# Designing an antibody against a cyanobacterial nucleotidyltransferase

Our target is a nucleotidyltransferase from Cyanophyceae: MSNTIAIHPSIHIDCDRLRKLCQHWQIIELALFGSVLREDFRPDSDIDLLITWDAQSHWTLLDFAQMHEDFALLLDRPVDLVSKRAIESSNNPLRRKEILNTAQLIYQK

We start from this antibody Fv, numbered sequentially along each chain: VH: EVQLVESGGGLVQPGGSLRLSCAASGFTFRYYSVSWVRQAPGKGLEWVATIRRGSNNKYYLDSVKGRFTISRDSSKNTLYLQMNSLRAEDTAVYYCAPSYPDFFDYWGQGTLVTVSS VL: DIQMTQSPSSLSASVGDRVTITCKASQNINSRLAWYQQKPGKAPKTLIYLANNLETGVPSRFSGSGSGTDFTLTISSLQPEDFATYFCLQDYNYPYTFGQGTKVEIK

This is the structural model for those sequences.
């Protein structure tokens, strides 16, 4: 039996599965952002994930497709995977500020 | 508690067929890749087949391709291995092994398949 | 296919000894290697995953190291219950392949 975390009152995930999946994909930091953290979140809403990968990781398009599928299975719903580094280097300061200031960390290596 | 119970092994003549089952409780197979791994008496471990999480793509050891079919029924939380055209070299204990993501987390107790005249 | 070669095939050691078992892959498998323990008449048990991560409930005297092609399982202080056969597995590419096993006997 493993511990769970509640990413939303209606969504619980197994900490052991989350950790092993992050270790597998060489993720060093994973956070929630977007509607899952707001009152407008619906039962059919996607989960937005902000990800930092290990600097030495190298993933192909096929790997990203599998990674996407893995997180969708873990969360039992569609997900959007967003690079934190891409957001940090974005030329859109409002989007950058909104995401980075509200993101809620759920995994750190 | 996670439990995996394999069944369906037995004695069969060469050329015969058997269907192995692996019933799981304490977790949901649908989120796992699940494999059959076999061990001939006194020998090492040999991967036989996997059905992938998500896609349900199937992968087989070359020596069993075309003879064995892996499948699962998520509603029954059960994995199957249909074994046709059995040969003496298929004699082994067959283990059910879920993986998440790709290393085997859990192992069943095994079911013995004996192929002999 | 990726061949996994374990060394040694068997060893004998005393309680309290440090034991090392090596596993060599025929090609780079990054860190996609796991270690399993199997006692006679029993199913294998997971010890280490992704080369160096200890599975829940496994005693801390077990550790794994390595990446690429050369991997090591270490038992820092051998205990009587560690008498078993140890297998490595690569899960990098299909077909997944095991090492031939290392039998550890307690003197």

Every structure and binding effect here is inferred by computation, and none is measured.

## Contacts with the target's helices

Our first candidate combines heavy-chain Arg53Gln and Tyr100Phe with light-chain Asn53Ile. Due to these mutations, the predicted interaction is severely undermined. In the starting design, our baseline, heavy-chain Arg53 forms a salt bridge with target Asp70, heavy-chain Tyr100 rests against target Arg17, and light-chain Asn53 hydrogen-bonds to target Gln23. The mutant cannot be placed reliably on the target, so we have no new contacts to compare.

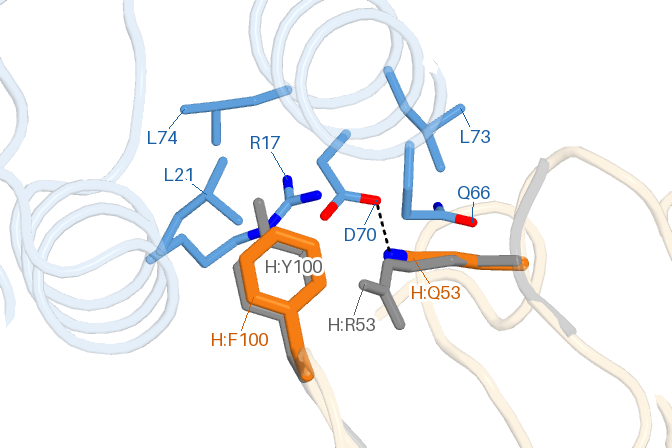
Heavy-chain Tyr100Phe and Arg53Gln near target Arg17, Asp70 and Leu73, with old side chains gray, new ones orange and target residues blue. Here and below, any dashes link polar atoms that lie close in one sampled model; the text follows the consensus of the predictions, so the two can differ.

Next come heavy-chain Tyr32His, Gly54Pro and Asp105Asn. This variant of the baseline is predicted to be a far weaker binder, again without a trustworthy pose. Heavy-chain Tyr32 and Gly54 only graze the target in the baseline, while heavy-chain Asp105 pairs with target Lys20. Removing that negative charge is a plausible cost, but we cannot separate it from the other changes.

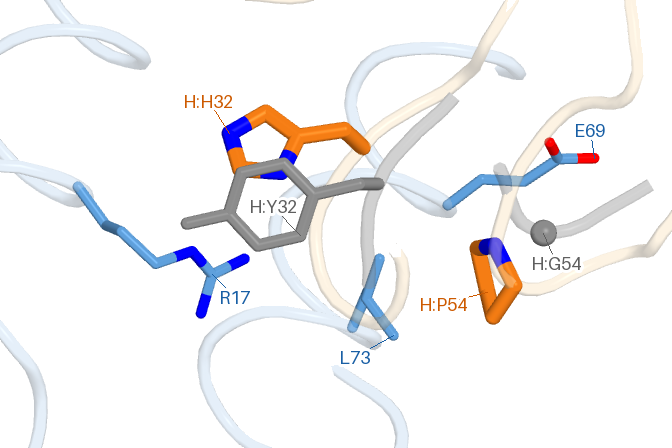
Heavy-chain Gly54Pro and Tyr32His with target Arg17, Glu69 and Leu73.

## Around target Gln23 and His24

The sequence containing light-chain Asn53Tyr is predicted to bind more tightly. At this CDR-L2 position, a hydrogen bond to target Gln23 gives way to packing against the same residue. Glutamine has a polar tip but a nonpolar stem, and covering it seems to be worth more than the bond. This candidate becomes our baseline.

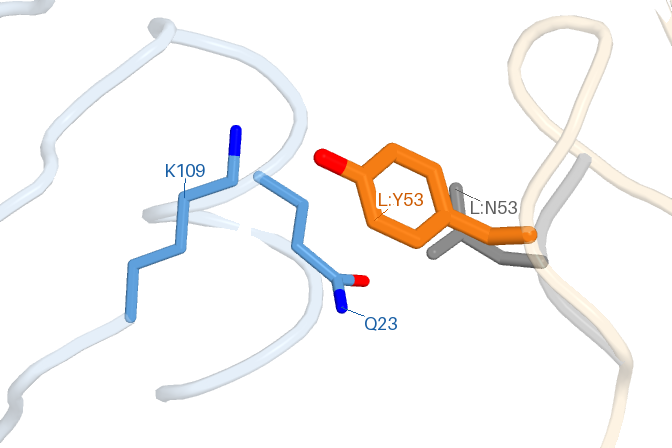
Light-chain Asn53Tyr with target Gln23 and Lys109.

According to the structural model, light-chain Arg32Tyr decreases binding. The CDR-L1 arginine lies against target His24; tyrosine keeps that contact and adds a hydrogen bond to the histidine's backbone. So the contacts don't explain the decline, and we keep arginine.

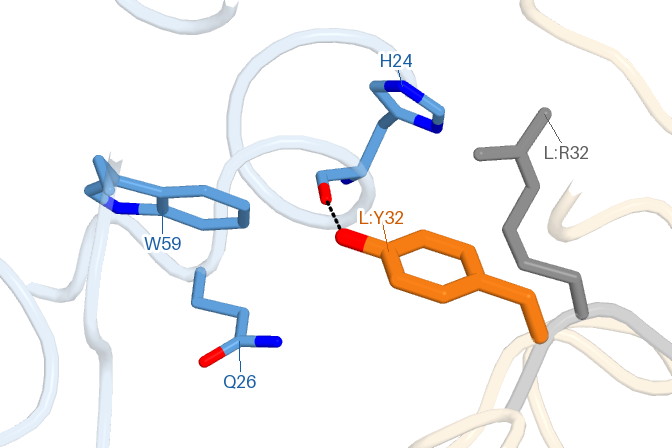
Light-chain Arg32Tyr with target His24, Gln26 and Trp59.

With heavy-chain Arg52Asn plus light-chain Tyr49His and Leu50Gln, predicted binding worsens sharply. Light-chain Tyr49 covers target Lys20 and Gln23 and hydrogen-bonds to the latter, whereas histidine hardly reaches Gln23. Light-chain position 50 trades packing against target Gln23 and His24 for a hydrogen bond to His24. Heavy-chain Asn52 turns a faint contact with target Gln66 into a hydrogen bond, but its neighbour Arg53 leaves target Leu73. The new bonds apparently cannot repay the lost packing.

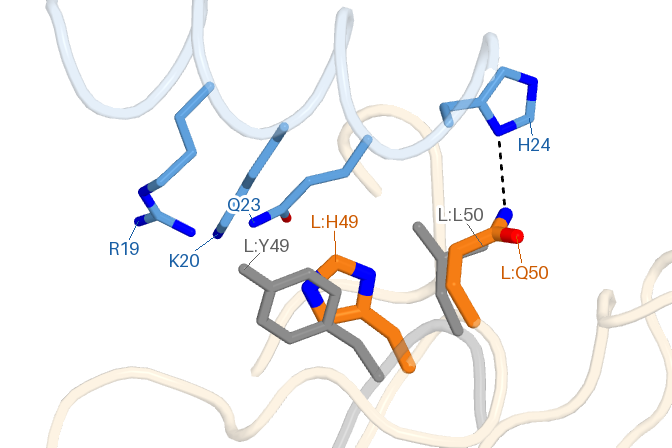
Light-chain Tyr49His and Leu50Gln with target Lys20, Gln23 and His24.

According to the prediction, light-chain Tyr53Leu makes the antibody no better or worse at holding the target. Leucine also sits against target Gln23, suggesting that a ring is optional here. Elsewhere, heavy-chain Tyr31 gains a hydrogen bond to target Asp76, and light-chain Leu50 loses its packing with target His24. The baseline keeps tyrosine.

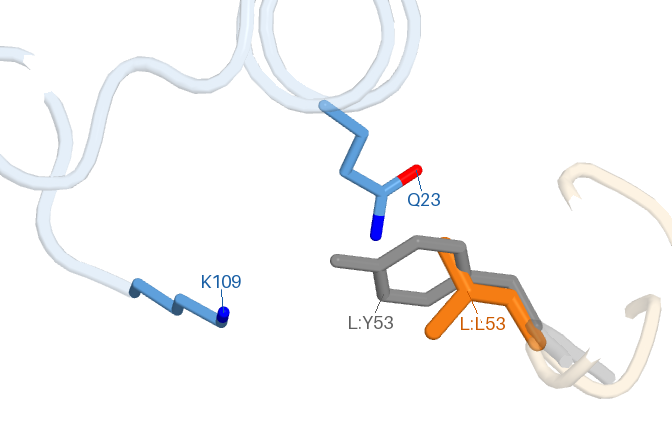
Light-chain Tyr53Leu with target Gln23 and Lys109.

## The acidic helix and the surface around target Lys20

Now take heavy-chain Arg53Gln by itself. Due to this mutation, the modelled interaction is greatly weakened. Glutamine still leans on target Leu73, but the salt bridge from CDR-H2 to target Asp70 disappears, and heavy-chain Pro101 slips off target Lys20. We can infer that the positive charge matters, and that its loss may have hurt our first candidate too.

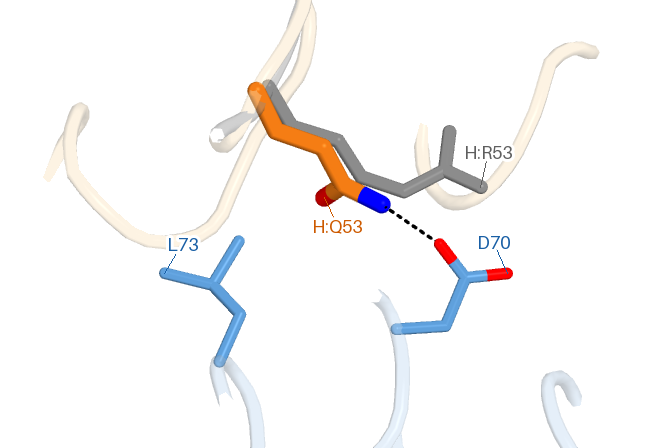
Heavy-chain Arg53Gln with target Asp70 and Leu73.

As a variant of the baseline, light-chain Tyr53Phe is expected to be about as effective a binder. Packing against target Gln23 survives without the hydroxyl. Since tyrosine, leucine and phenylalanine perform alike, their shared nonpolar bulk is probably what counts. Tyrosine stays.

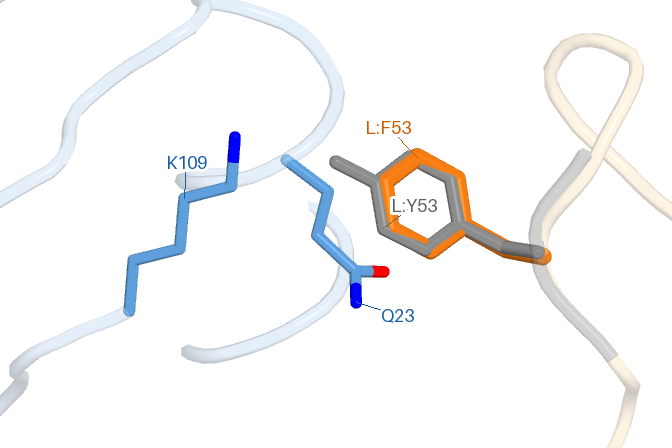
Light-chain Tyr53Phe with target Gln23 and Lys109.

The candidate containing heavy-chain Pro101Ser is computed to bind much more loosely. This CDR-H3 proline nestles against target Lys20, Leu21 and His24, and serine retains only His24. A small polar side chain likely fills that surface poorly, and the loop may also miss proline's rigidity.

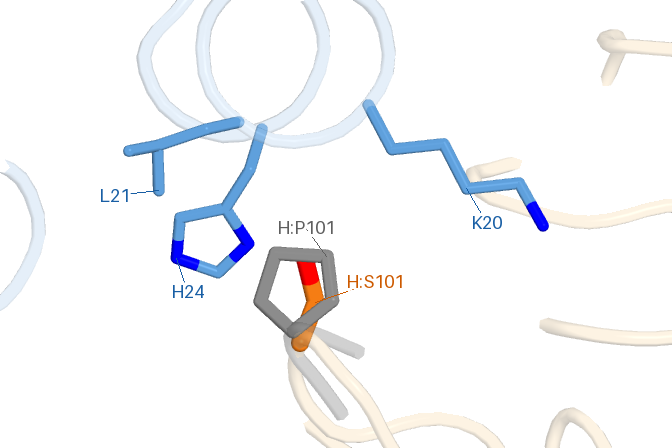
Heavy-chain Pro101Ser with target Lys20, Leu21 and His24.

In the structural model, heavy-chain Gly54Thr greatly decreases binding. Glycine just brushes target Leu73, while threonine presses against it and hydrogen-bonds to target Glu69. But notice the wider effects: heavy-chain Arg53 loses its packing with target Leu73, as does light-chain Arg32 with target His24. Perhaps CDR-H2 needs glycine's small size or backbone freedom, which would also fit the earlier candidate with proline here.

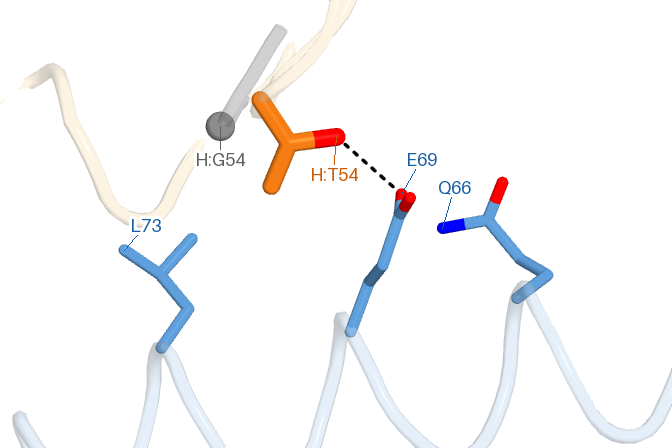
Heavy-chain Gly54Thr with target Gln66, Glu69 and Leu73.

Predicted binding with light-chain Tyr49Phe falls steeply. This framework residue still meets target Lys20, but loses both its hydrogen bond and its packing with target Gln23. A new contact between heavy-chain Arg30 and target Leu73 doesn't compensate. The hydroxyl, dispensable at light-chain position 53, seems here to hold the ring in place.

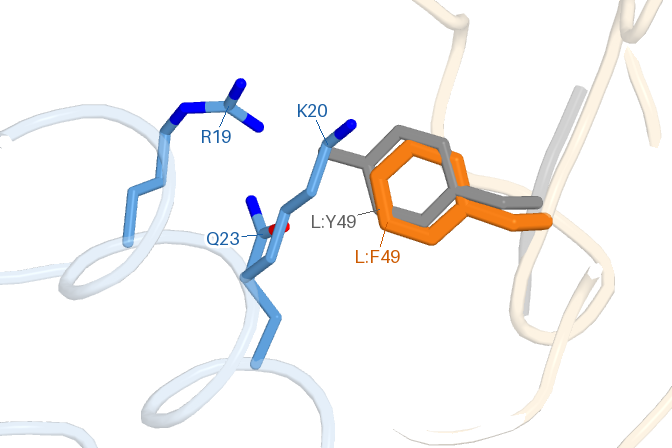
Light-chain Tyr49Phe with target Arg19, Lys20 and Gln23.

## Around target Arg17

According to the prediction, heavy-chain Arg30Lys, Tyr32His and Arg52Ser together make the antibody worse at holding the target. Lysine preserves the salt bridge to target Asp76. However, histidine only skims target Arg17, where tyrosine packs in the current baseline, and serine gives up a marginal contact with target Gln66. Heavy-chain Arg53 and light-chain Arg32 also come away from target Leu73 and His24, respectively. These losses may add up, and the baseline stands.

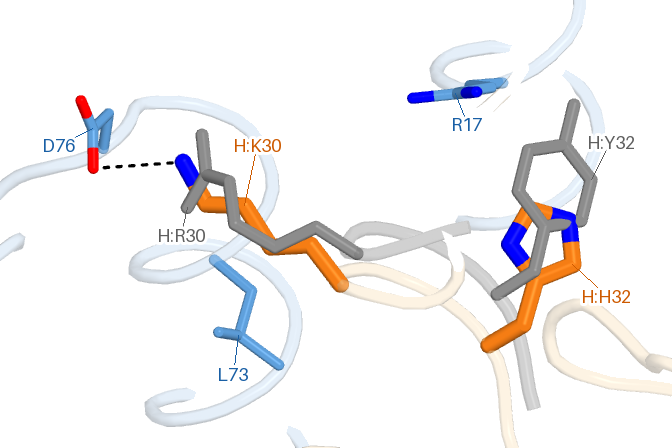
Heavy-chain Arg30Lys and Tyr32His with target Arg17, Leu73 and Asp76.

Due to heavy-chain Tyr100Trp, the predicted interaction is reinforced. Tyrosine at this CDR-H3 position lies against target Arg17 and Leu21. Tryptophan keeps both, extends to target Asp70, Leu73 and Leu74, and hydrogen-bonds to the backbone of Arg17. Its larger ring appears well suited to spanning the helices. Heavy-chain Tyr31 also gains a hydrogen bond from its backbone to target Arg17, plus packing and a hydrogen bond with target Asp76. We carry tryptophan forward.

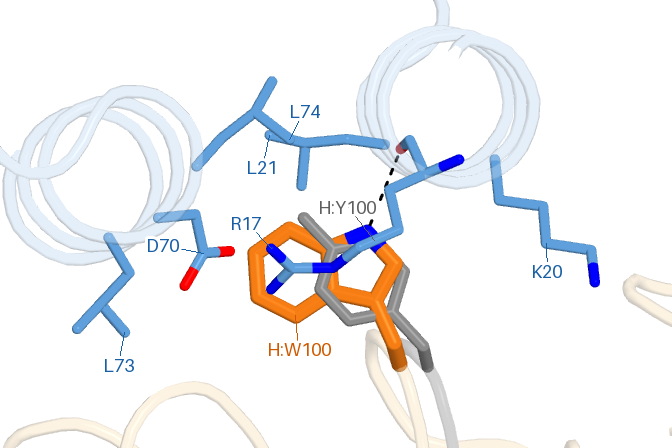
Heavy-chain Tyr100Trp with target Arg17, Leu21, Asp70, Leu73 and Leu74.

As a variant of this baseline, the candidate with heavy-chain Ser55Thr and Phe103Ser plus light-chain Thr56Asp is predicted to bind about equally well. Heavy-chain position 55 loses its backbone hydrogen bond to target Glu69, and position 103 lets go of target Lys20. Light-chain position 56 exchanges a hydrogen bond for a salt bridge with target Arg19. It also approaches the like-charged target Asp16, which light-chain Glu55 no longer crowds. Gains and losses may cancel, and we adopt none of these mutations.

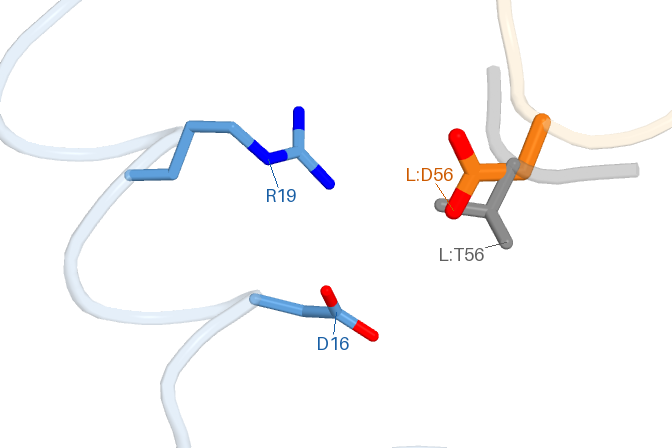
Light-chain Thr56Asp with target Asp16 and Arg19.

The sequence containing heavy-chain Trp100Phe and Phe103Gly with light-chain Tyr53Asn is expected to bind more loosely. Heavy-chain Phe100 still touches target Arg17, Leu21 and Leu74, and bonds to Arg17 through its own backbone, but misses Asp70 and Leu73. Glycine abandons target Lys20, and asparagine returns to hydrogen bonding with target Gln23. Heavy-chain Tyr31 shifts from target Arg17 and Asp76 to Leu73, while heavy-chain Asp102 picks up target His24. Undoing both earlier gains is the likely cost, so the baseline stays.

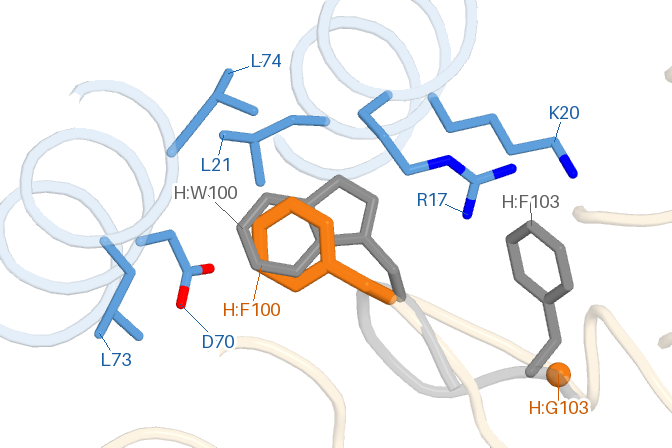
Heavy-chain Trp100Phe and Phe103Gly with target Arg17, Lys20, Leu21 and Leu73.

According to the structural model, heavy-chain Tyr31Thr and Val34Met with light-chain Thr56Ser increase binding. In CDR-H1, position 31 gives up target Asp76 and its backbone bond to target Arg17; threonine instead makes its own hydrogen bond to Arg17 and rests on target Leu73. Heavy-chain position 34 has no lasting target contact before or after. Light-chain position 56 loses its bond to target Arg19, as does heavy-chain Ser55 with target Glu69. These contacts don't settle which mutation helps, and all three join the baseline.

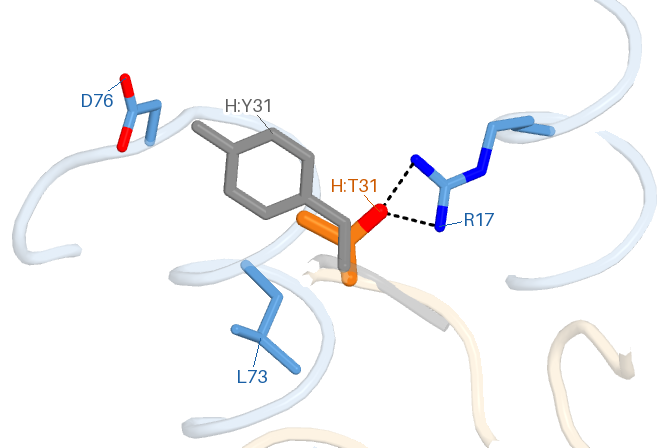
Heavy-chain Tyr31Thr with target Arg17, Leu73 and Asp76.

## The whole interface

Our best design therefore carries heavy-chain Tyr31Thr, Val34Met and Tyr100Trp with light-chain Asn53Tyr and Thr56Ser. It is predicted to bind far better than the start, through a confidently modelled interface.

Here is its sequence: VH: EVQLVESGGGLVQPGGSLRLSCAASGFTFRTYSMSWVRQAPGKGLEWVATIRRGSNNKYYLDSVKGRFTISRDSSKNTLYLQMNSLRAEDTAVYYCAPSWPDFFDYWGQGTLVTVSS VL: DIQMTQSPSSLSASVGDRVTITCKASQNINSRLAWYQQKPGKAPKTLIYLANYLESGVPSRFSGSGSGTDFTLTISSLQPEDFATYFCLQDYNYPYTFGQGTKVEIK

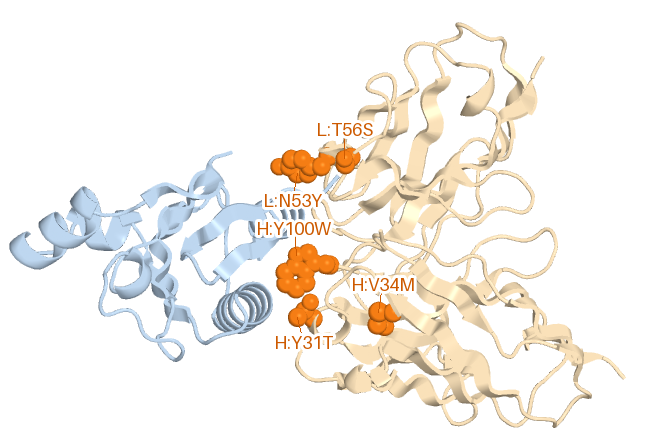
The final complex, with the target pale blue, the antibody pale orange and side chains that differ from the start as orange spheres.

So what does this target want? On the heavy chain, the predictions favor tryptophan at 100 to span the helices, proline at 101 against target Lys20, Leu21 and His24, and positively charged arginine at 53 facing target Asp70, with glycine at 54. On the light chain, they favor tyrosine at 49 and a bulky, largely nonpolar residue at 53, both against target Gln23, and arginine over tyrosine at 32.

The best model also keeps salt bridges from heavy-chain Arg30 to target Asp76, and from heavy-chain Asp105 and light-chain Glu55 to target Lys20, though no candidate tests these alone. Likewise, heavy-chain Thr31 is supported only as part of a combination.

The predictions argue against neutralizing heavy-chain Arg53, crowding it with a larger neighbour, thinning the packing at heavy-chain 100 and 101, or removing the hydroxyl of light-chain Tyr49. They also favor judging each new hydrogen bond by what happens to the packing around it.